The starting design was a helical minibinder of 80 residues, modelled against a Tobe domain protein from unclassified Bacteroidota.

Target sequence: MNKLKGEIYHVQTAEGITLVDIRIDEDEFSSLIINSDSTDEYISVGNKVNMLFKETEISVKSFRERHNKKRQNKIITEVEAIKKGEVLSELKFLYKAKLITAIILTRLLDELKLKIGEKAILILRTQEILLSSVS

Starting design: SIKELLKKLAKEVFKDDIDKDKIERMAKTIMKEAKGKPEVEKLLQKFIKAVRKNPDPDDEKIQNSLFSIILEVLRALKKQ

Backbone model:
Amino acid sequence: MNKLKGEIYHVQTAEGITLVDIRIDEDEFSSLIINSDSTDEYISVGNKVNMLFKETEISVKSFRERHNKKRQNKIITEVEAIKKGEVLSELKFLYKAKLITAIILTRLLDELKLKIGEKAILILRTQEILLSSVS
Amino acid sequence: SIKELLKKLAKEVFKDDIDKDKIERMAKTIMKEAKGKPEVEKLLQKFIKAVRKNPDPDDEKIQNSLFSIILEVLRALKKQ
Repeated sequence: MNKLKGEIYHVQTAEGITLVDIRIDEDEFSSLIINSDSTDEYISVGNKVNMLFKETEISVKSFRERHNKKRQNKIITEVEAIKKGEVLSELKFLYKAKLITAIILTRLLDELKLKIGEKAILILRTQEILLSSVS
Repeated sequence: SIKELLKKLAKEVFKDDIDKDKIERMAKTIMKEAKGKPEVEKLLQKFIKAVRKNPDPDDEKIQNSLFSIILEVLRALKKQ
């Protein structure tokens, strides 16, 4: 489970559906929460929040490929380590002094041709980012 | 219920590779269940038009626009 701390800058809520916009420096993220009671006290503009996302729920793209135009849920960072397995491979990326771990199919890693030190694009899905209180 | 269908629609809108035919069918189903609520029908027609006009599922501006309409539908249902 990856964990990044950010600040909530916008919240939209209707009838148990909430969209939370989160910032880490210049990088913008969003998390879709369904069946929220809108009474979660830590979900307020200006509060710090932990973003949680699984290693298997990260889409990894090469920076050399056609540019993705997403503004949110995108991290551009460098490959720090690669542990290649027969079926699954583990990639580590350094982001804001934290390591992000992604687990992808080895055949995808081979297609990406990523090497240690190269830039990659990490795409997170809005419905797969979980939130937890920092307190 | 219409609320449950709208929750499922919101999840589909935020998937990678959006299934445009699926989200259009879901919106049409919701519109049929909301018969007699012209504000809701108008908003769902707006949703369907936006889906048909925009081919790129990776465009987050389109995803956010579609989600905003879903919220408008939810608010309109609450008012009746």

The binder met the target mainly through helices 1 and 4. Its Phe14 and Phe67 lay against target Leu19 and Leu32, its Lys7 and Lys11 against Ile34, and its Leu71 and Leu74 around Ala14. Salt bridges bordered this largely hydrophobic patch, joining binder Lys3 and Lys78 to target Glu15, binder Asp16 to Arg125, and binder Glu60 to Lys70.

All structures and outcomes described here were computed, and none was confirmed by experiment. Each variant introduced mutations into the best design so far, the incumbent, and was compared with it.

## Variant 1: D17E and E60Q

Together, D17E and E60Q left predicted binding essentially unchanged. Binder position 17, in a loop, made no consistent contact before or after. On helix 4, Gln60 still touched target Gln72 but gave up the salt bridge to Lys70 and the backbone hydrogen bonds to Arg71 and Gln72, suggesting that these were dispensable here. Neither mutation was kept.

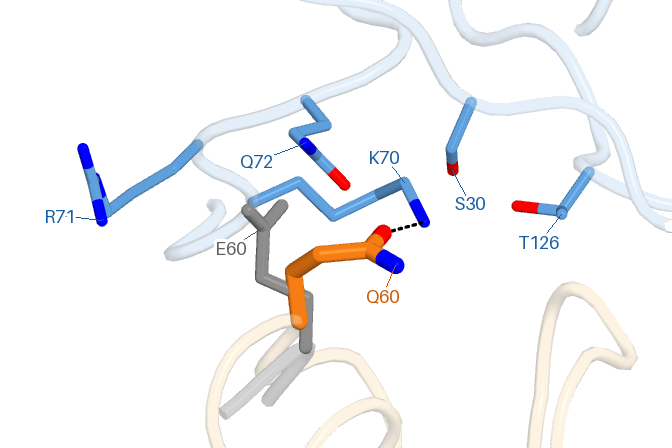
E60Q beside target Lys70, Arg71 and Gln72, with the old side chain in gray, the new one in orange and target residues in blue. Throughout, dashed lines are the polar contacts of just the one model drawn; the text counts only contacts that most of the models share.

## Variant 2: K3R and K7A

With K3R and K7A, both on helix 1, predicted affinity rose. Binder Lys3 had formed a salt bridge with target Glu15, whereas Arg3 hydrogen-bonded to that residue's backbone and to Asn35. Ala7 remained against target Ile17 and Ile34 but lost the lysine's bond to Asn35. Arginine may thus have taken over the polar role while alanine fitted the hydrophobic surface. The pair was carried forward.

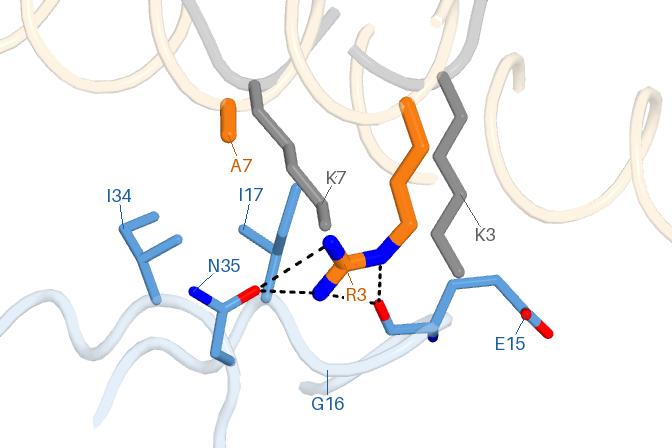
K3R and K7A near target Glu15, Ile17, Ile34 and Asn35.

## Variant 3: R3K and D16E

Combining R3K with D16E gave a poorer predicted binder. Binder Lys3 held the backbone of target Glu15 but no longer bonded to Asn35. In the binder's loop, the longer Glu16 kept the salt bridge to target Arg125 and also reached Ser59 and Lys61. The lost Asn35 bond was a plausible cause, though the mutations were not separated. The incumbent stayed.

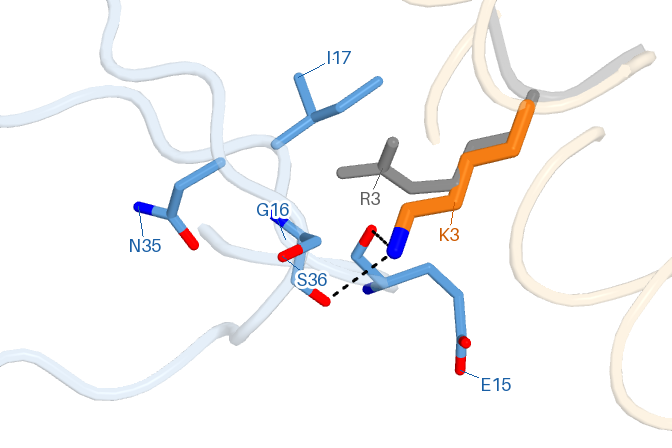
R3K with target Glu15, Ile17 and Asn35.

## Variant 4: D16E and E60R

The modelled interface improved under D16E and E60R. Binder Arg60 exchanged the glutamate's bonds to target residues 70 to 72 for a salt bridge with Asp21 and a hydrogen bond to Ser30, while still touching Gln72. Glu16 only brushed the target, without the former bridge to Arg125. The contacts pointed to the new charge pair at Asp21 as the likelier benefit, and both mutations entered the incumbent.

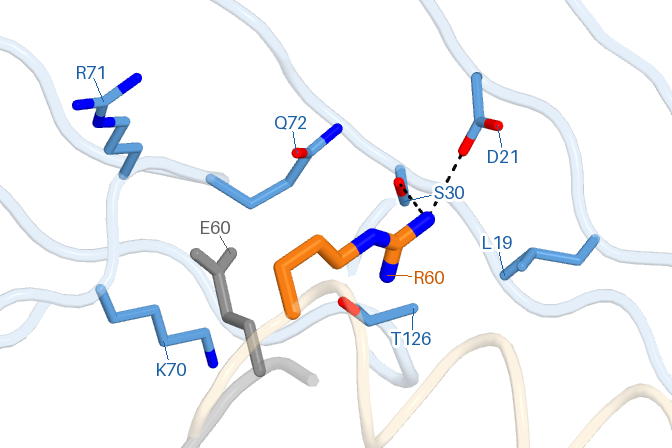
E60R among target Asp21, Ser30, Lys70 and Gln72.

## Variant 5: S68P

S68P made no appreciable difference to predicted binding. Serine and proline alike only grazed target Gln12 from helix 4, and binder Arg60 gained a hydrogen bond to Gln72. Proline usually strains a helix, but no net penalty was apparent. Ser68 was retained.

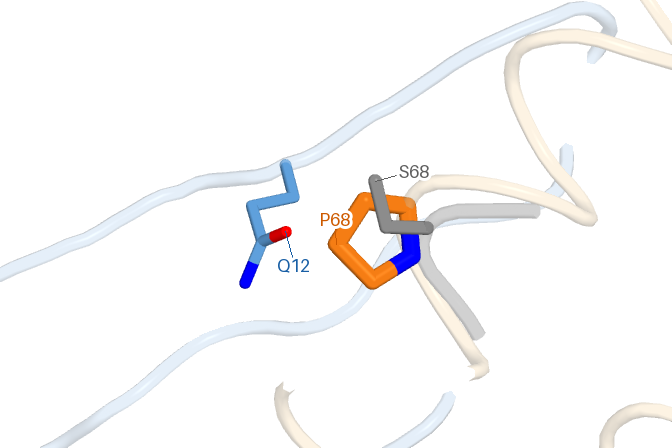
S68P next to target Gln12.

## Variant 6: S1G, A50E and R60Q

The variant carrying S1G, A50E and R60Q was predicted to bind worse. Binder positions 1 and 50 had no lasting target contact in either form. Gln60 hydrogen-bonded to target Gln72 but relinquished Asp21 and Ser30, and binder Phe67 lost touch with Gln12. These losses may have outweighed new salt bridges from binder Glu16 and Asp56 to target Lys61 and Lys69. The variant was dropped.

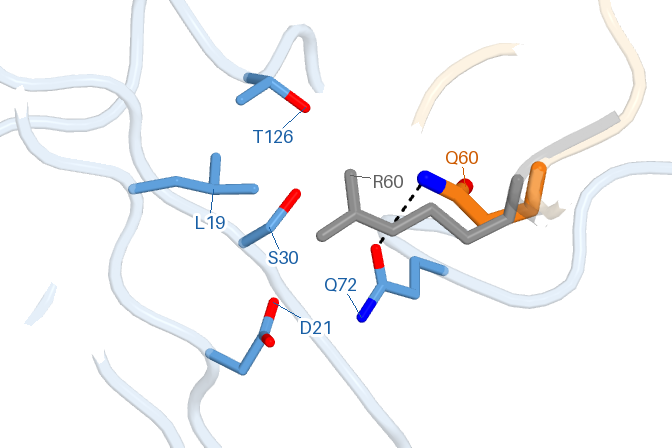
R60Q near target Asp21, Ser30 and Gln72.

## Variant 7: A7K and E16D

Predicted affinity fell sharply with A7K and E16D. Binder Ala7 had rested on target Ile34, and Glu16 had lain loosely near Lys61 and Arg125, but the variant could not be placed reliably on the target. Both reversions restored starting residues, so their effect apparently depended on the rest of the sequence. Neither was adopted.

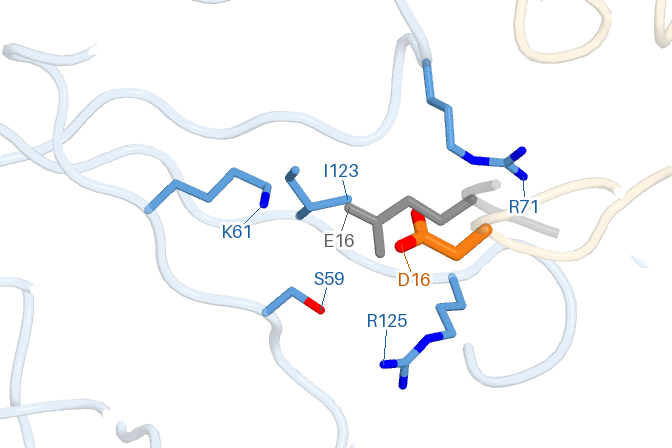
E16D with target Ser59, Lys61, Ile123 and Arg125.

## Variant 8: R60L

R60L alone greatly reduced predicted binding, and no dependable binding arrangement emerged. Leucine could reproduce neither the salt bridge from binder Arg60 to target Asp21 nor its hydrogen bond to Ser30. A purely hydrophobic side chain probably suited this polar patch badly, and arginine remained.

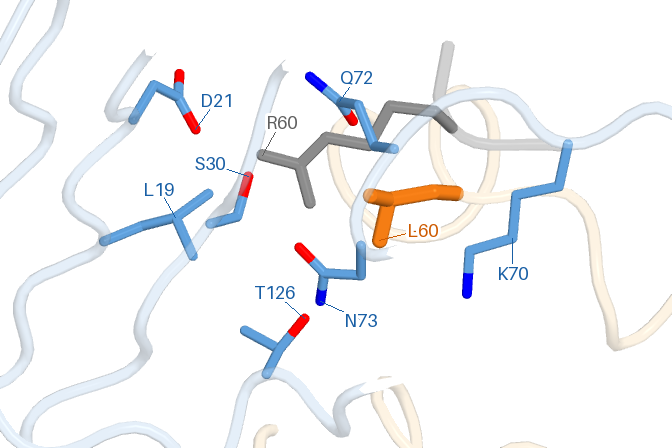
R60L near target Asp21, Ser30, Lys70 and Gln72.

## Variant 9: R60H and K78R

R60H with K78R produced a much poorer predicted binder. Binder Arg78 preserved the lysine's contact and salt bridge with target Glu15. His60 kept Ser30 and Gln72 but, being shorter and mostly uncharged, formed no bridge to Asp21. That was the evident loss, although K78R could not be excluded as a cause. Both were discarded.

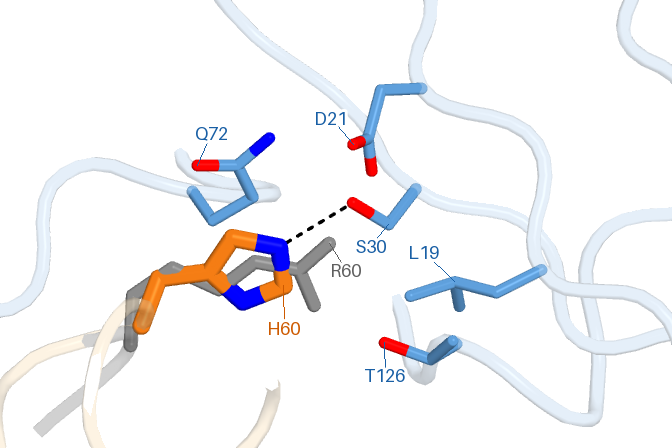
R60H beside target Asp21, Ser30 and Gln72.

## Variant 10: A7G and F67Y

After A7G and F67Y the modelled interface deteriorated severely, leaving the binder's position uncertain. Glycine removed the methyl group that met target Ile34 and may have loosened helix 1. Tyrosine added a hydroxyl where binder Phe67 had nestled among target Gln12, Ile17, Leu19 and Leu32, a mostly nonpolar setting. Either could have been responsible, and the incumbent stood.

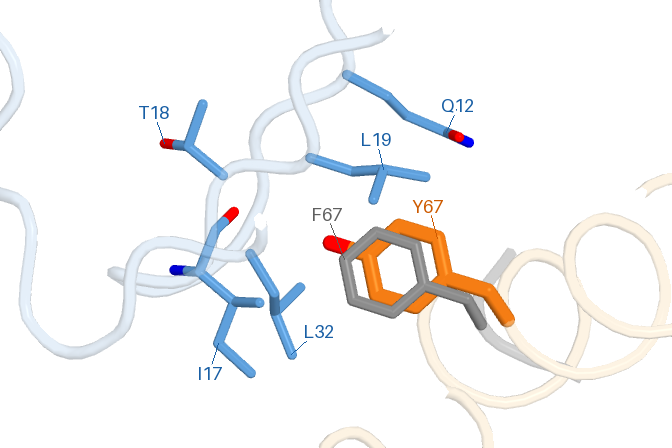
F67Y against target Gln12, Ile17, Leu19 and Leu32.

## Variant 11: D17E

On its own, D17E improved predicted binding. Neither acid at this binder loop position contacted the target consistently, so the contacts did not explain the gain. The mutation was kept. In the new incumbent's model, binder Arg60 bonded to target Gln72 and lay near the like-charged Lys70, without its bridge to Asp21.

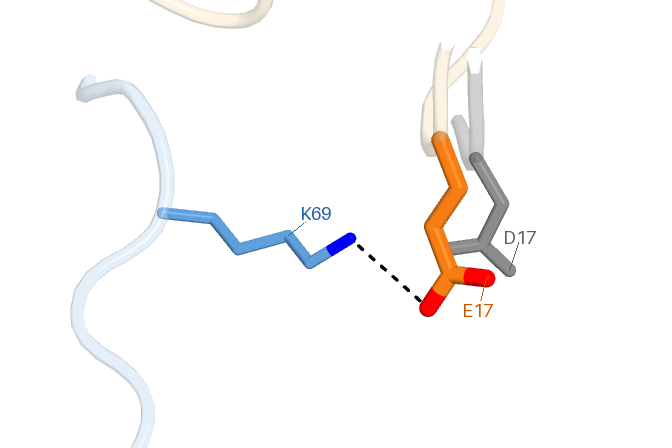
D17E with target Lys69.

## Variant 12: A7H

The single mutation A7H caused a large fall in predicted affinity. Binder Ala7 had touched only target Ile34, whereas histidine also met Gly16 and Ile17 and hydrogen-bonded to the backbone of Glu15. Binder Leu71, however, lost target Thr13. The bulky ring may have disturbed the seating of the helices despite its added contacts, and alanine was retained.

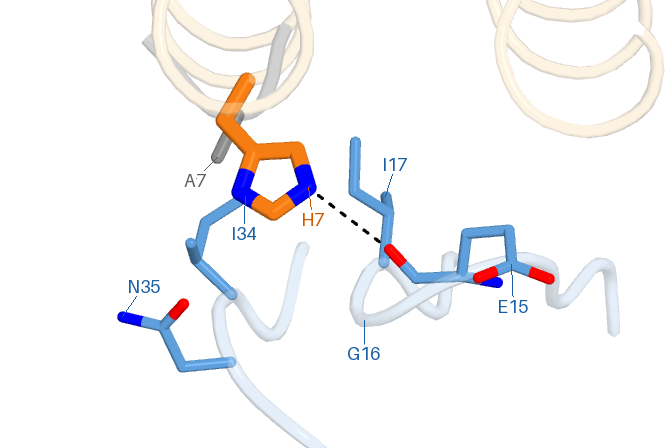
A7H among target Glu15, Gly16, Ile17 and Ile34.

## Variant 13: E17R and K78M

With E17R and K78M, the design was predicted to bind far worse and had no credible placement. Methionine removed the charge that paired binder Lys78 with target Glu15. Arginine reversed the charge at binder position 17, which had lacked a consistent partner. Either electrostatic change might have mattered, and neither was kept.

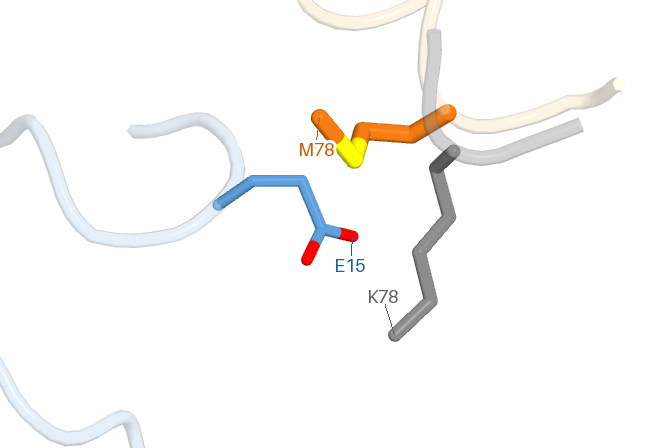
K78M beside target Glu15.

## Variant 14: E16D and L71V

E16D and L71V together reduced predicted binding drastically, and no trustworthy complex was obtained. Binder Glu16 had touched target Ile123, while Leu71 had covered Gln12, Thr13 and Ala14. Both replacements were shorter and may have fallen short of these partners, and valine also favors helices less than leucine. The incumbent was unchanged.

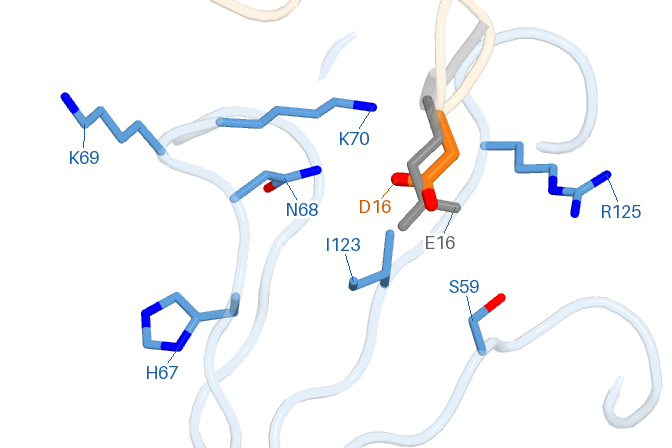
E16D near target Ser59, Ile123 and Arg125.

## Variant 15: R3K and R60S

The modelled interface deteriorated markedly with R3K and R60S. Binder Lys3 again kept the target Glu15 backbone but lost Asn35. The small Ser60 touched target Arg71 and Gln72, bonding to the latter's backbone, while binder Phe67 lost Gln12. Added contacts from binder Phe14 and Glu16 evidently did not compensate, and both arginines stayed.

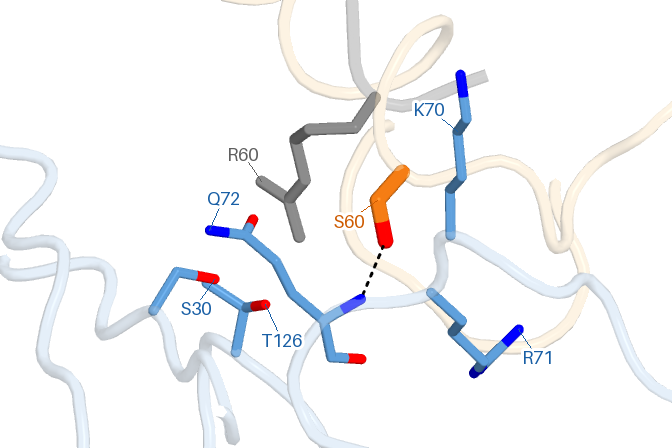
R60S with target Lys70, Arg71 and Gln72.

## Variant 16: K11F and R60Q

K11F paired with R60Q lowered predicted affinity steeply, and the binder could not be positioned with confidence. Binder Lys11 had leaned on target Ile34, where a rigid ring may have fitted less readily than a flexible chain. R60Q removed the positive charge near target Lys70 but also altered the side chain bonded to Gln72. Their effects could not be separated, and the variant was set aside.

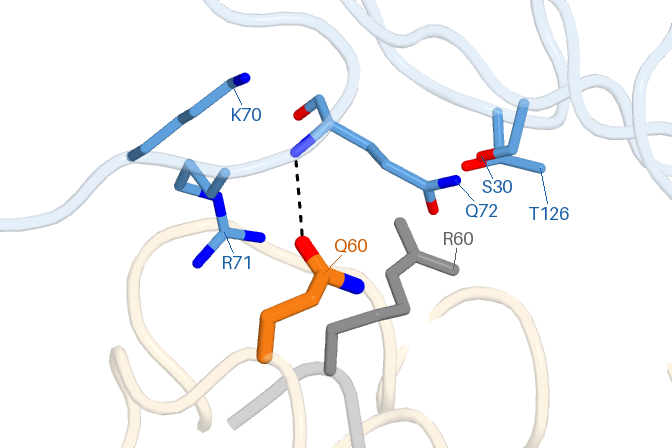
R60Q near target Lys70, Arg71 and Gln72.

## Variant 17: K15E, R60Q and N64R

K15E, R60Q and N64R yielded a better predicted binder. Binder Lys15 had only skimmed target Lys70 and Gln127, whereas glutamate hydrogen-bonded to Gln127, and neighboring Glu16 engaged Ser59, Lys61 and Arg125. Gln60 bonded to the backbone of target Arg71 and Gln72 without placing a like charge beside Lys70.

One helical turn away, binder Asn64 had scarcely reached target Gln12 and Leu19. Arg64 lay across Leu19, formed a salt bridge with Asp21 and hydrogen-bonded to Gln72. It may have assumed the earlier role of Arg60, which would explain why glutamine was now acceptable, although no mutation was isolated. All three were kept.

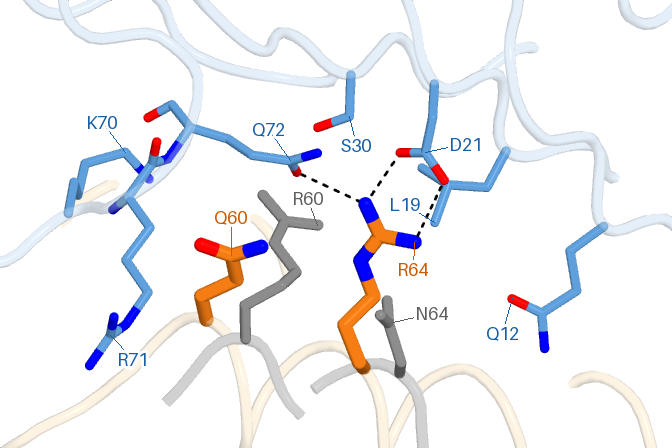
R60Q and N64R with target Leu19, Asp21, Arg71 and Gln72.

## The final design and the target's preferences

Variant 17 was the best design overall, with a confidently modelled interface and far better predicted binding than the start. It carried K3R, K7A, K15E, D16E, D17E, E60Q and N64R.

Final design: SIRELLAKLAKEVFEEEIDKDKIERMAKTIMKEAKGKPEVEKLLQKFIKAVRKNPDPDDQKIQRSLFSIILEVLRALKKQ

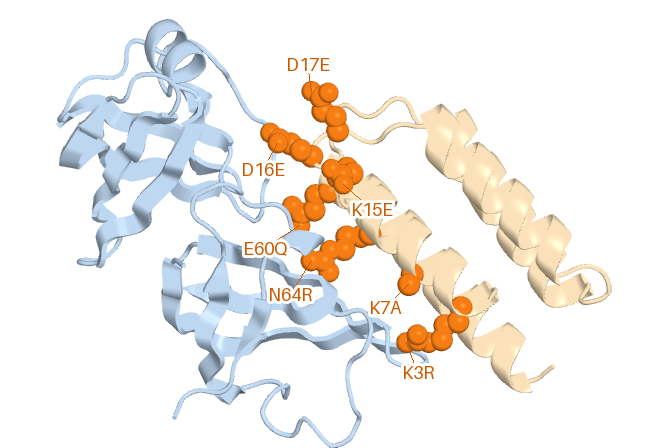
The whole final complex, with the target in pale blue, the binder in pale orange and side chains that differ from the start as orange spheres.

The predictions favored a hydrophobic center, with binder Phe14 and Phe67 over target Leu19 and Leu71 and Leu74 along target residues 12 to 17, though these positions were never varied alone. At the edge formed by target Glu15, Ile34 and Asn35, they favored a hydrogen-bonding arginine at binder position 3 and a small alanine at 7, with lysines retained at 11 and 78.

On the polar side, they favored glutamates at binder positions 15 and 16, facing target Gln127, Lys61 and Arg125, and another at 17 for reasons the contacts left unclear. The region around target Asp21 and Gln72 appeared best served by an arginine, either at binder position 60 or at 64 alongside Gln60.

The clearest substitutions to avoid were histidine at binder position 7 and leucine at 60, each of which greatly reduced predicted binding alone. F67Y, L71V, K11F, K78M and the other mutations seen only in losing combinations warranted caution, but their individual costs remained unresolved.